# Side-chain swaps in a minibinder for a Stenotrophomonas DUF756 protein

The target was a DUF756 domain-containing protein from Stenotrophomonas.

Target sequence, possibly a single domain: MTRDAEALHLELRCDGAAAVLQVYDQLQLEAIPRRYTVSPGAVLRDTWNVDDERGYDLWLLGPNGFHRRYQGEAGAAPVQAALTRSGDEICLQLDNPDGRAVSVDVRPMAYPAHMPTRRVELPAGGRAEIRWAATPTSGWYDLEIVQTGASQRLAGRMENGRPGTTDPAMGTQAMVFHLG

Starting binder sequence: GREREREKRREAFRILRKIRRALMKKKPSIAELDRFHDLQNTAYEYPPDDNFEDRAYRLLDLVQ

Backbone model:
Amino acid sequence: MTRDAEALHLELRCDGAAAVLQVYDQLQLEAIPRRYTVSPGAVLRDTWNVDDERGYDLWLLGPNGFHRRYQGEAGAAPVQAALTRSGDEICLQLDNPDGRAVSVDVRPMAYPAHMPTRRVELPAGGRAEIRWAATPTSGWYDLEIVQTGASQRLAGRMENGRPGTTDPAMGTQAMVFHLG
Amino acid sequence: GREREREKRREAFRILRKIRRALMKKKPSIAELDRFHDLQNTAYEYPPDDNFEDRAYRLLDLVQ
């Protein structure tokens, strides 16, 4: 049996002001980053190859401290993480798209008194939500999600969530597929 | 003129690669990442000047 090439599908969107996002391949330090200019209301999509032996390690940087890191082994099945805000509440939604159960650790990279520290068990196809108050950090967040063979960092600021207030985190998605 | 400007851009991106390497050896703060992002955009959009190099080397010193 041979493993088909894997790819990360990256979806970038921006509400409000246009944003420049840059994605760095940390496995190719001499490569220049891919630059994306995302207009309000637009969705940009791109594909990043996953190396059979080294996996992937991507840094996504944007304005106002927006940062995502997606790191994993070839064959990793990372959970899908999305952040939203309603009023004073930030919600981290975790979806396990894999056919096997997974244990993930969610923990702060900053603001430990105000960021979640949780271990979450997700069955196959399972979903979980973690909620916390935005006001103590003025909407700033910085956390990591760690699982066997993969990790993610989600950092940035969730402003009050009103129209015209933009947080690229609300529109940024990454997905890993086995293409078969 | 144009040759000198190309040399300044090469130097700017050389400094930025040093900053990138330093950042990957640690768990950088949001502030460090935001400053790096801003410098990167500046180098893409404008001819680097002496103020750019000063800001870039200050960030490099901070993250090493």
């Amino acid at each position: 049996m041979t493993r088909d090439a894997e790819a990360l599908h990256l979806e970038l969107r921006c509400d409000g002001a246009a944003a420049v996002l840059q994605v760095y391949d940390q496995l190719q330090l001499e490569a220049i980053p891919r630059r994306y200019t995302v207009s309000p209301g637009a969705v940009l999509r791109d594909t990043w190859n996953v190396d059979d032996e080294r996996g992937y390690d991507l840094w996504l940087l944007g304005p106002n401290g927006f940062h995502r890191r997606y790191q994993g082994e070839a064959g990793a099945a990372p959970v899908q993480a999305a952040l939203t805000r309603s009023g004073d509440e930030i919600c981290l939604q975790l979806d396990n798209p894999d056919g096997r159960a997974v244990s993930v650790d969610v923990r702060p990279m900053a603001y430990p008194a105000h960021m979640p520290t949780r271990r979450v068990e997700l069955p196959a196809g399972g979903r979980a939500e973690i909620r916390w108050a935005a006001t103590p950090t003025s909407g700033w967040y910085d956390l990591e999600i760690v699982q066997t063979g993969a990790s993610q960092r989600l950092a940035g600021r969730m402003e009050n969530g009103r129209p015209g207030t933009t947080d690229p985190a609300m529109g940024t998605q990454a997905m890993v597929f086995h293409l078969g | 003129g144009r040759e000198r400007e190309r040399e300044k851009r090469r130097e700017a991106f050389r400094i930025l690669r040093k900053i990138r390497r330093a950042l990957m050896k640690k768990k950088p703060s949001i502030a460090e990442l935001d400053r790096f992002h801003d410098l990167q955009n500046t180098a893409y959009e404008y001819p680097p000047d002496d103020n750019f190099e000063d800001r870039a080397y200050r960030l490099l010193d901070l993250v090493q």

All structures and binding effects described here were computed rather than measured.

Step 1. Assuming the binder acquired Arg20 to Thr, the complex was predicted to be far less stable. From helix 1, the arginine had packed against target Tyr24 and Leu29 and hydrogen-bonded to Gln26 and the backbone of Asp25, Leu29 and Ala31. Threonine was probably too short to reach these partners, and the variant could not be placed reliably.

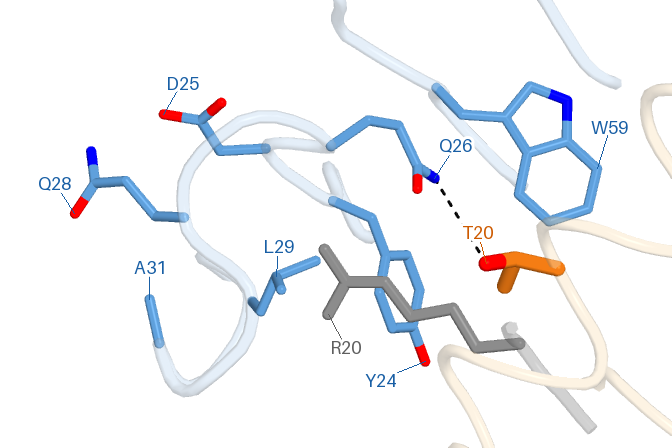
Binder Arg20 to Thr near target Tyr24, Gln26 and Leu29, with the old side chain gray, the new one orange and target residues blue. In every panel, a dashed line is a polar contact in that particular model; only those that persist from model to model count as bonds in the text.

Step 2. If Arg20 to Ser were tested, it would be expected to come out far behind the working design, still the starting sequence. Its position on the target was also uncertain. A hydroxyl so close to the helix presumably could not replace arginine's long reach.

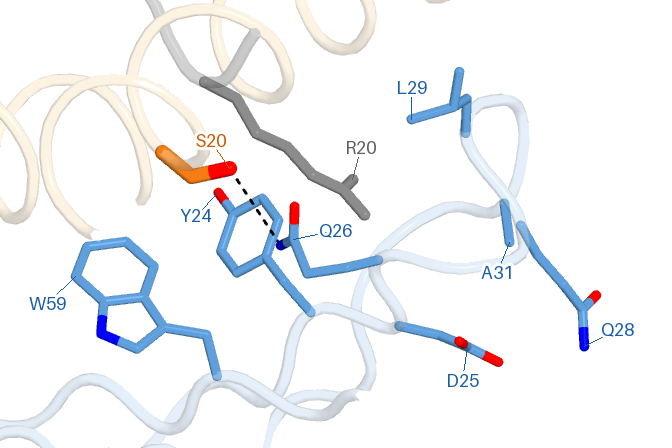
Binder Arg20 to Ser near target Asp25, Gln26 and Ala31.

Step 3. In the mutant combining Ile30 to Leu, Asp34 to Glu and Glu45 to Ile, predicted binding was greatly diminished. On helix 2, Ile30 had rested against target Gly65, Trp140, Asp142 and Ala155, while Asp34 hydrogen-bonded to the backbone of Asn64 and Gly65. Binder Glu45 had formed a salt bridge with target Arg35, which isoleucine cannot do. No dependable complex emerged, and no single swap could be blamed.

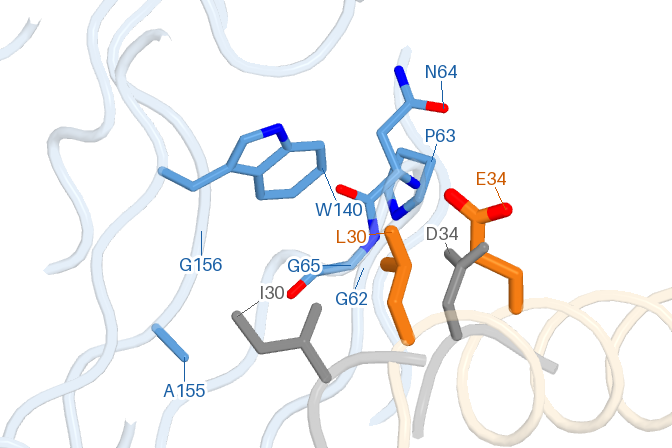
Binder Ile30 to Leu and Asp34 to Glu near target Asn64, Gly65 and Trp140.

Step 4. Pro28 to Tyr, Phe36 to Tyr and Gln40 to Glu were assessed together, and the computed verdict was a large loss. The loop proline had lain against target Trp59, its backbone hydrogen-bonded to Arg153. The phenylalanine had touched target Tyr24 and Leu61, and the glutamine Gln22 and Tyr24. Losing proline's rigidity may have mattered, but the binding mode was too uncertain to tell.

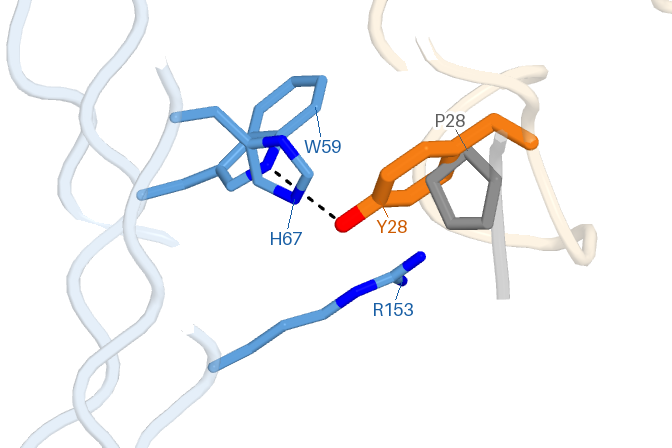
Binder Pro28 to Tyr near target Trp59, His67 and Arg153.

Step 5. Binding was modelled for Pro28 to Tyr, Ile30 to Lys and Leu33 to Ile, which together hurt it severely and left no credible placement. Leu33 had contacted target Trp59, Leu61 and His67. Besides removing the proline, the swaps put a charge where Ile30 had packed and a β-branched residue into helix 2, either of which could have contributed.

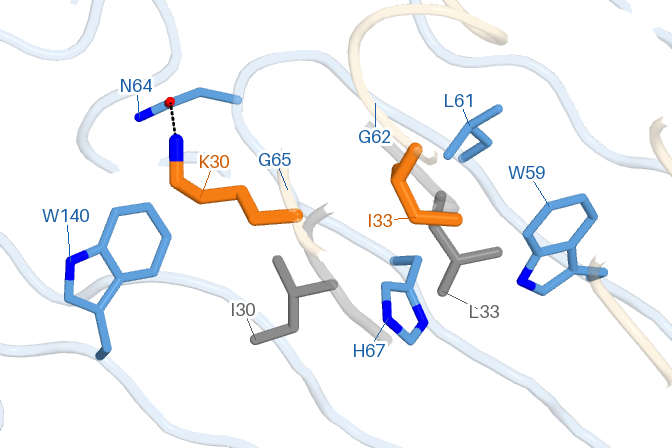
Binder Ile30 to Lys and Leu33 to Ile near target Trp59, His67 and Trp140.

Step 6. With Asp34 to Leu, Phe36 to Ile and His37 to Val, the complex was predicted to be much less stable. His37 had hydrogen-bonded to target Gln22 and the Val20 backbone, and packed against Leu61 and Gly62. The geometry was unresolved, but these aliphatic replacements offered neither rings nor side-chain hydrogen bonds, a plausible cause of the decline.

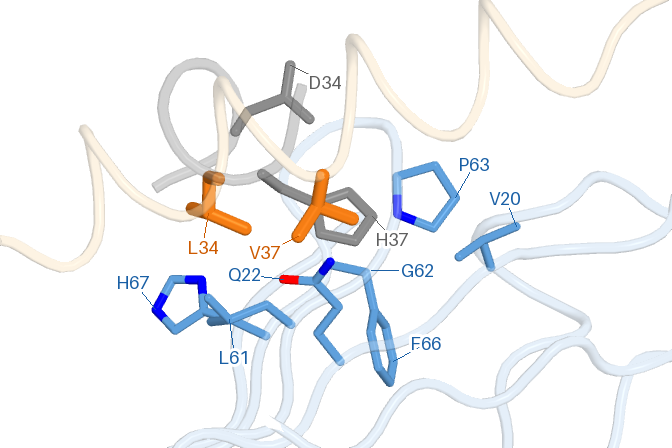
Binder His37 to Val and Asp34 to Leu near target Val20, Gln22 and Leu61.

Step 7. A binder carrying Leu23 to Phe, Lys27 to Ala and Tyr44 to Lys was predicted to fall far behind the working design. The original residues had touched target Trp59, Met109 and Arg35, respectively. The new lysine might have repelled Arg35, although without a trustworthy structure the three effects could not be separated.

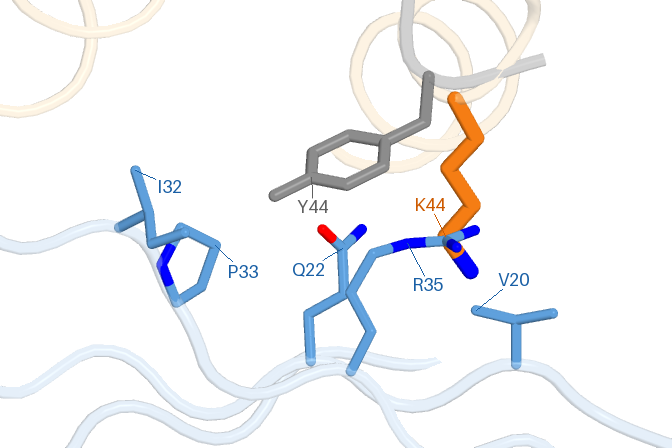
Binder Tyr44 to Lys, laid onto the earlier design's pose, near target Pro33 and Arg35.

Step 8. In the single mutant Tyr44 to Leu, predicted binding was diminished. The helix 2 tyrosine had packed against target Arg35, whereas leucine only grazed Gln22, Pro33 and Arg35. New contacts from binder Arg17, Gln40 and Glu45 did not compensate. A flat aromatic ring probably suited the arginine's guanidinium group better.

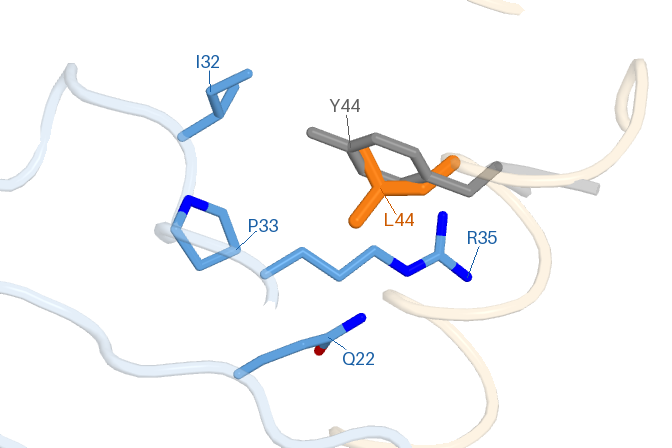
Binder Tyr44 to Leu near target Gln22, Pro33 and Arg35.

Step 9. For Leu33 to Ala, His37 to Tyr and Phe52 to Leu, the computed verdict was a gain. Tyr37 kept the hydrogen bond to the target Val20 backbone, bonded to Gln22 through its own backbone, and extended its packing to Val20 and Pro63. Ala33 retained only target His67, and position 52, on helix 3, made no lasting contact before or after. Binder Arg20 gave up two backbone hydrogen bonds but added packing against target Gln26 and Trp59. The larger ring at 37 may have helped, though no swap was isolated. All three entered the working design.

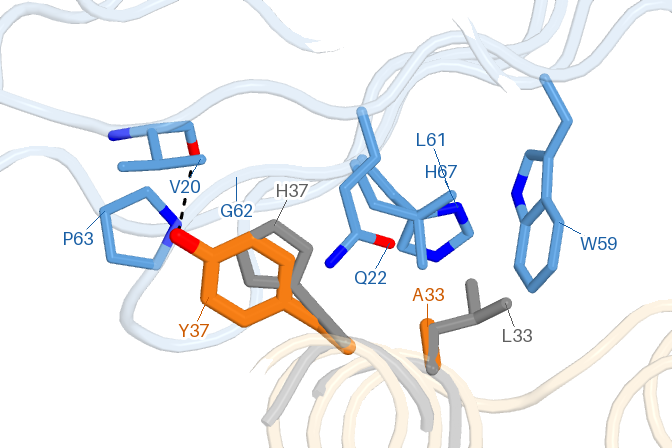
Binder His37 to Tyr and Leu33 to Ala near target Val20, Pro63 and His67.

Step 10. Binding was modelled for Lys27 to Met, Asp34 to Glu and Tyr37 to Met, which hurt it greatly. Met27 still touched target Met109 but lacked the salt bridge that lysine now made with Glu144. Glu34 lost the hydrogen bonds to the target's Asn64 and Gly65 backbone, perhaps because it was too long. Met37 lost both of tyrosine's hydrogen bonds and its packing against target Val20 and Pro63. Each loss could have contributed.

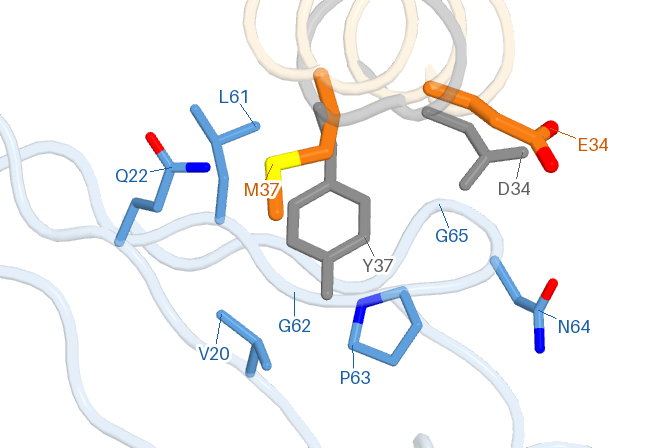
Binder Tyr37 to Met and Asp34 to Glu near target Val20, Gln22, Asn64 and Gly65.

Step 11. Assuming the binder acquired Arg20 to Gln, the complex was predicted to be about as stable as before. Glutamine kept the packing against target Tyr24 and the hydrogen bond to Gln26, while losing Leu29 and Trp59. A fairly long polar side chain apparently sufficed, although threonine and serine had been tried in a different background. Arg20 was retained.

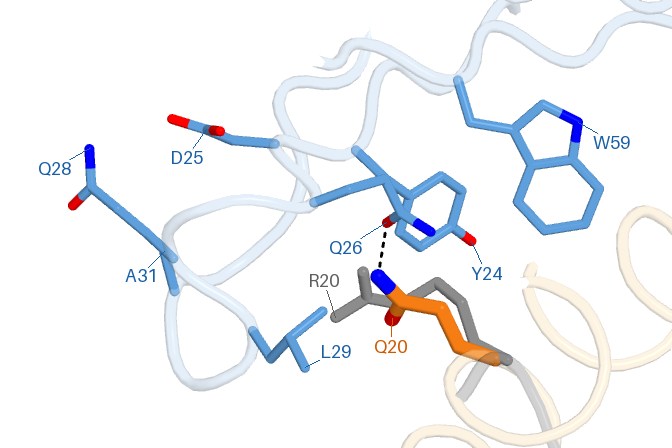
Binder Arg20 to Gln near target Tyr24, Gln26 and Leu29.

Step 12. If Lys27 to Ser were tested, it would be expected to come out roughly level with the working design. The loop serine traded contact with target Met109 and the Glu144 salt bridge for a hydrogen bond to Arg153. This suggested that the salt bridge was replaceable, but the lysine stayed.

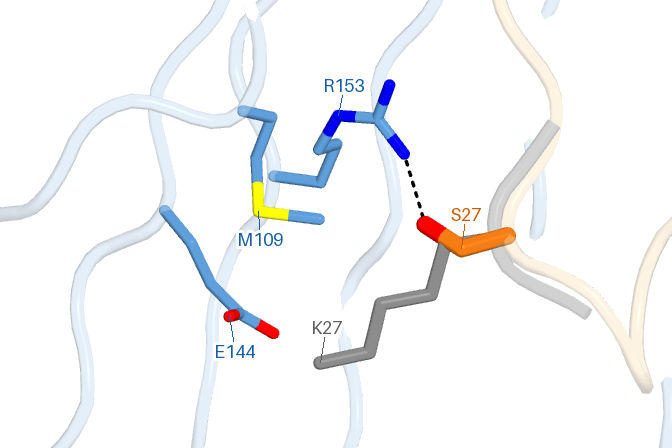
Binder Lys27 to Ser near target Met109, Glu144 and Arg153.

Step 13. In the mutant Met24 to Ala, predicted binding was enhanced. The helix 1 methionine had packed against target Gln26, Trp59 and Arg69, while alanine merely brushed Gln26, Leu29 and Arg69. Binder Arg20 exchanged some packing for hydrogen bonds to the backbone of target Asp25, Gln28 and Ala31. Removing bulk one helical turn away may have let it settle against that loop. The swap joined the working design.

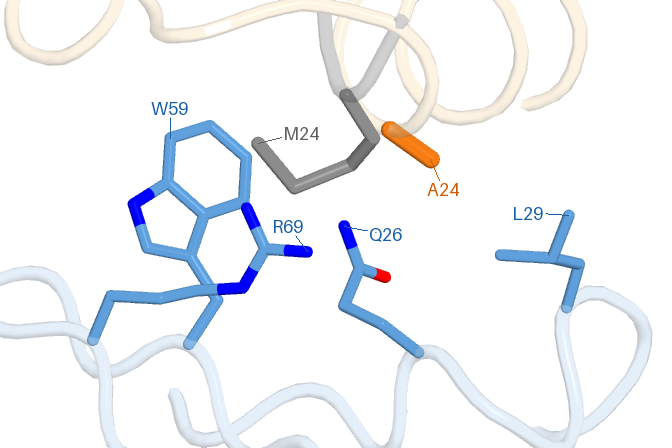
Binder Met24 to Ala near target Gln26, Leu29, Trp59 and Arg69.

Step 14. For Arg9 to Lys, the computed verdict was neutral. Neither residue at this helix 1 position made a persistent target contact, and the charge was conserved. The swap was not kept.

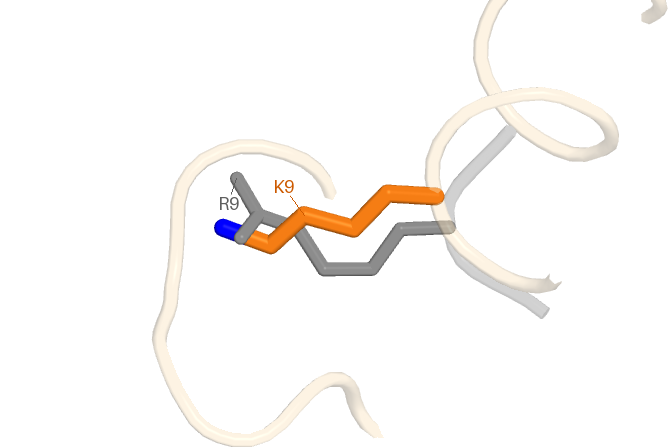
Binder Arg9 to Lys, with no target residue close enough to be drawn.

Step 15. Binding was modelled for Arg20 to Val, Arg21 to Asn and Phe36 to Tyr, which together hurt it. Val20 packed against target Tyr24 and Trp59 but made none of arginine's hydrogen bonds. Asn21 touched target Leu29 instead of forming a salt bridge with Glu30. Tyr36 gained a hydrogen bond to target Tyr24 but lost Trp59. The missing polar contacts probably outweighed the additions, which included a bond from binder Arg17 to the target Leu29 backbone.

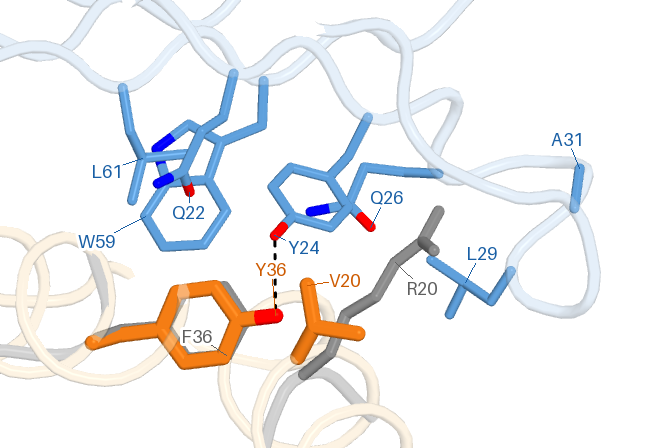
Binder Arg20 to Val and Phe36 to Tyr near target Tyr24, Leu29 and Trp59.

The best design was that of step 13, carrying Met24 to Ala, Leu33 to Ala, His37 to Tyr and Phe52 to Leu. It was predicted to bind far better than the start, with a confidently modelled interface.

Final binder sequence: GREREREKRREAFRILRKIRRALAKKKPSIAEADRFYDLQNTAYEYPPDDNLEDRAYRLLDLVQ

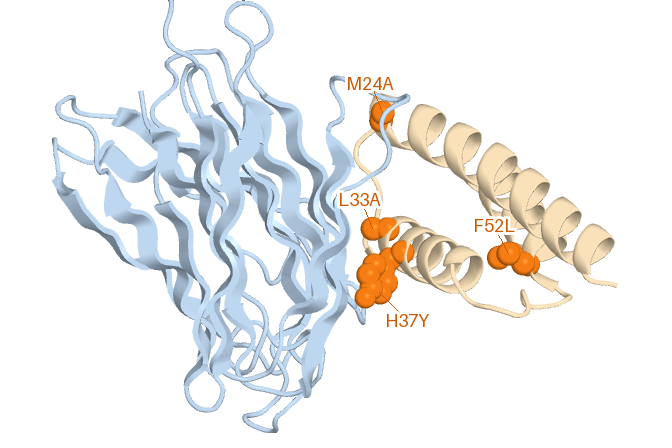
The final complex, with the target pale blue, the binder pale orange and side chains that differ from the start as orange spheres.

For this target, the predictions favored a long polar residue at binder position 20, arginine or glutamine, reaching target Tyr24 and Gln26, with a small alanine nearby at 24. They favored tyrosine at 44 against target Arg35 and, as part of a combined change, tyrosine at 37 beside target Val20 and Pro63 with alanine at 33. Position 27 accepted lysine or serine.

The final interface also used binder Arg21 to pair with target Glu30, Leu23, Pro28 and Phe36 to cover Trp59, and Ile30 to pack against Trp140. Binder Asp34 hydrogen-bonded to the target's Asn64–Gly65 backbone, and Asn41 to Gln22 and Arg35. None of these was varied alone, so their individual importance remained uncertain. The predictions disfavored short side chains at 20, leucine at 44, and combined swaps that stripped the ring from 37 and the hydrogen bonds from 34.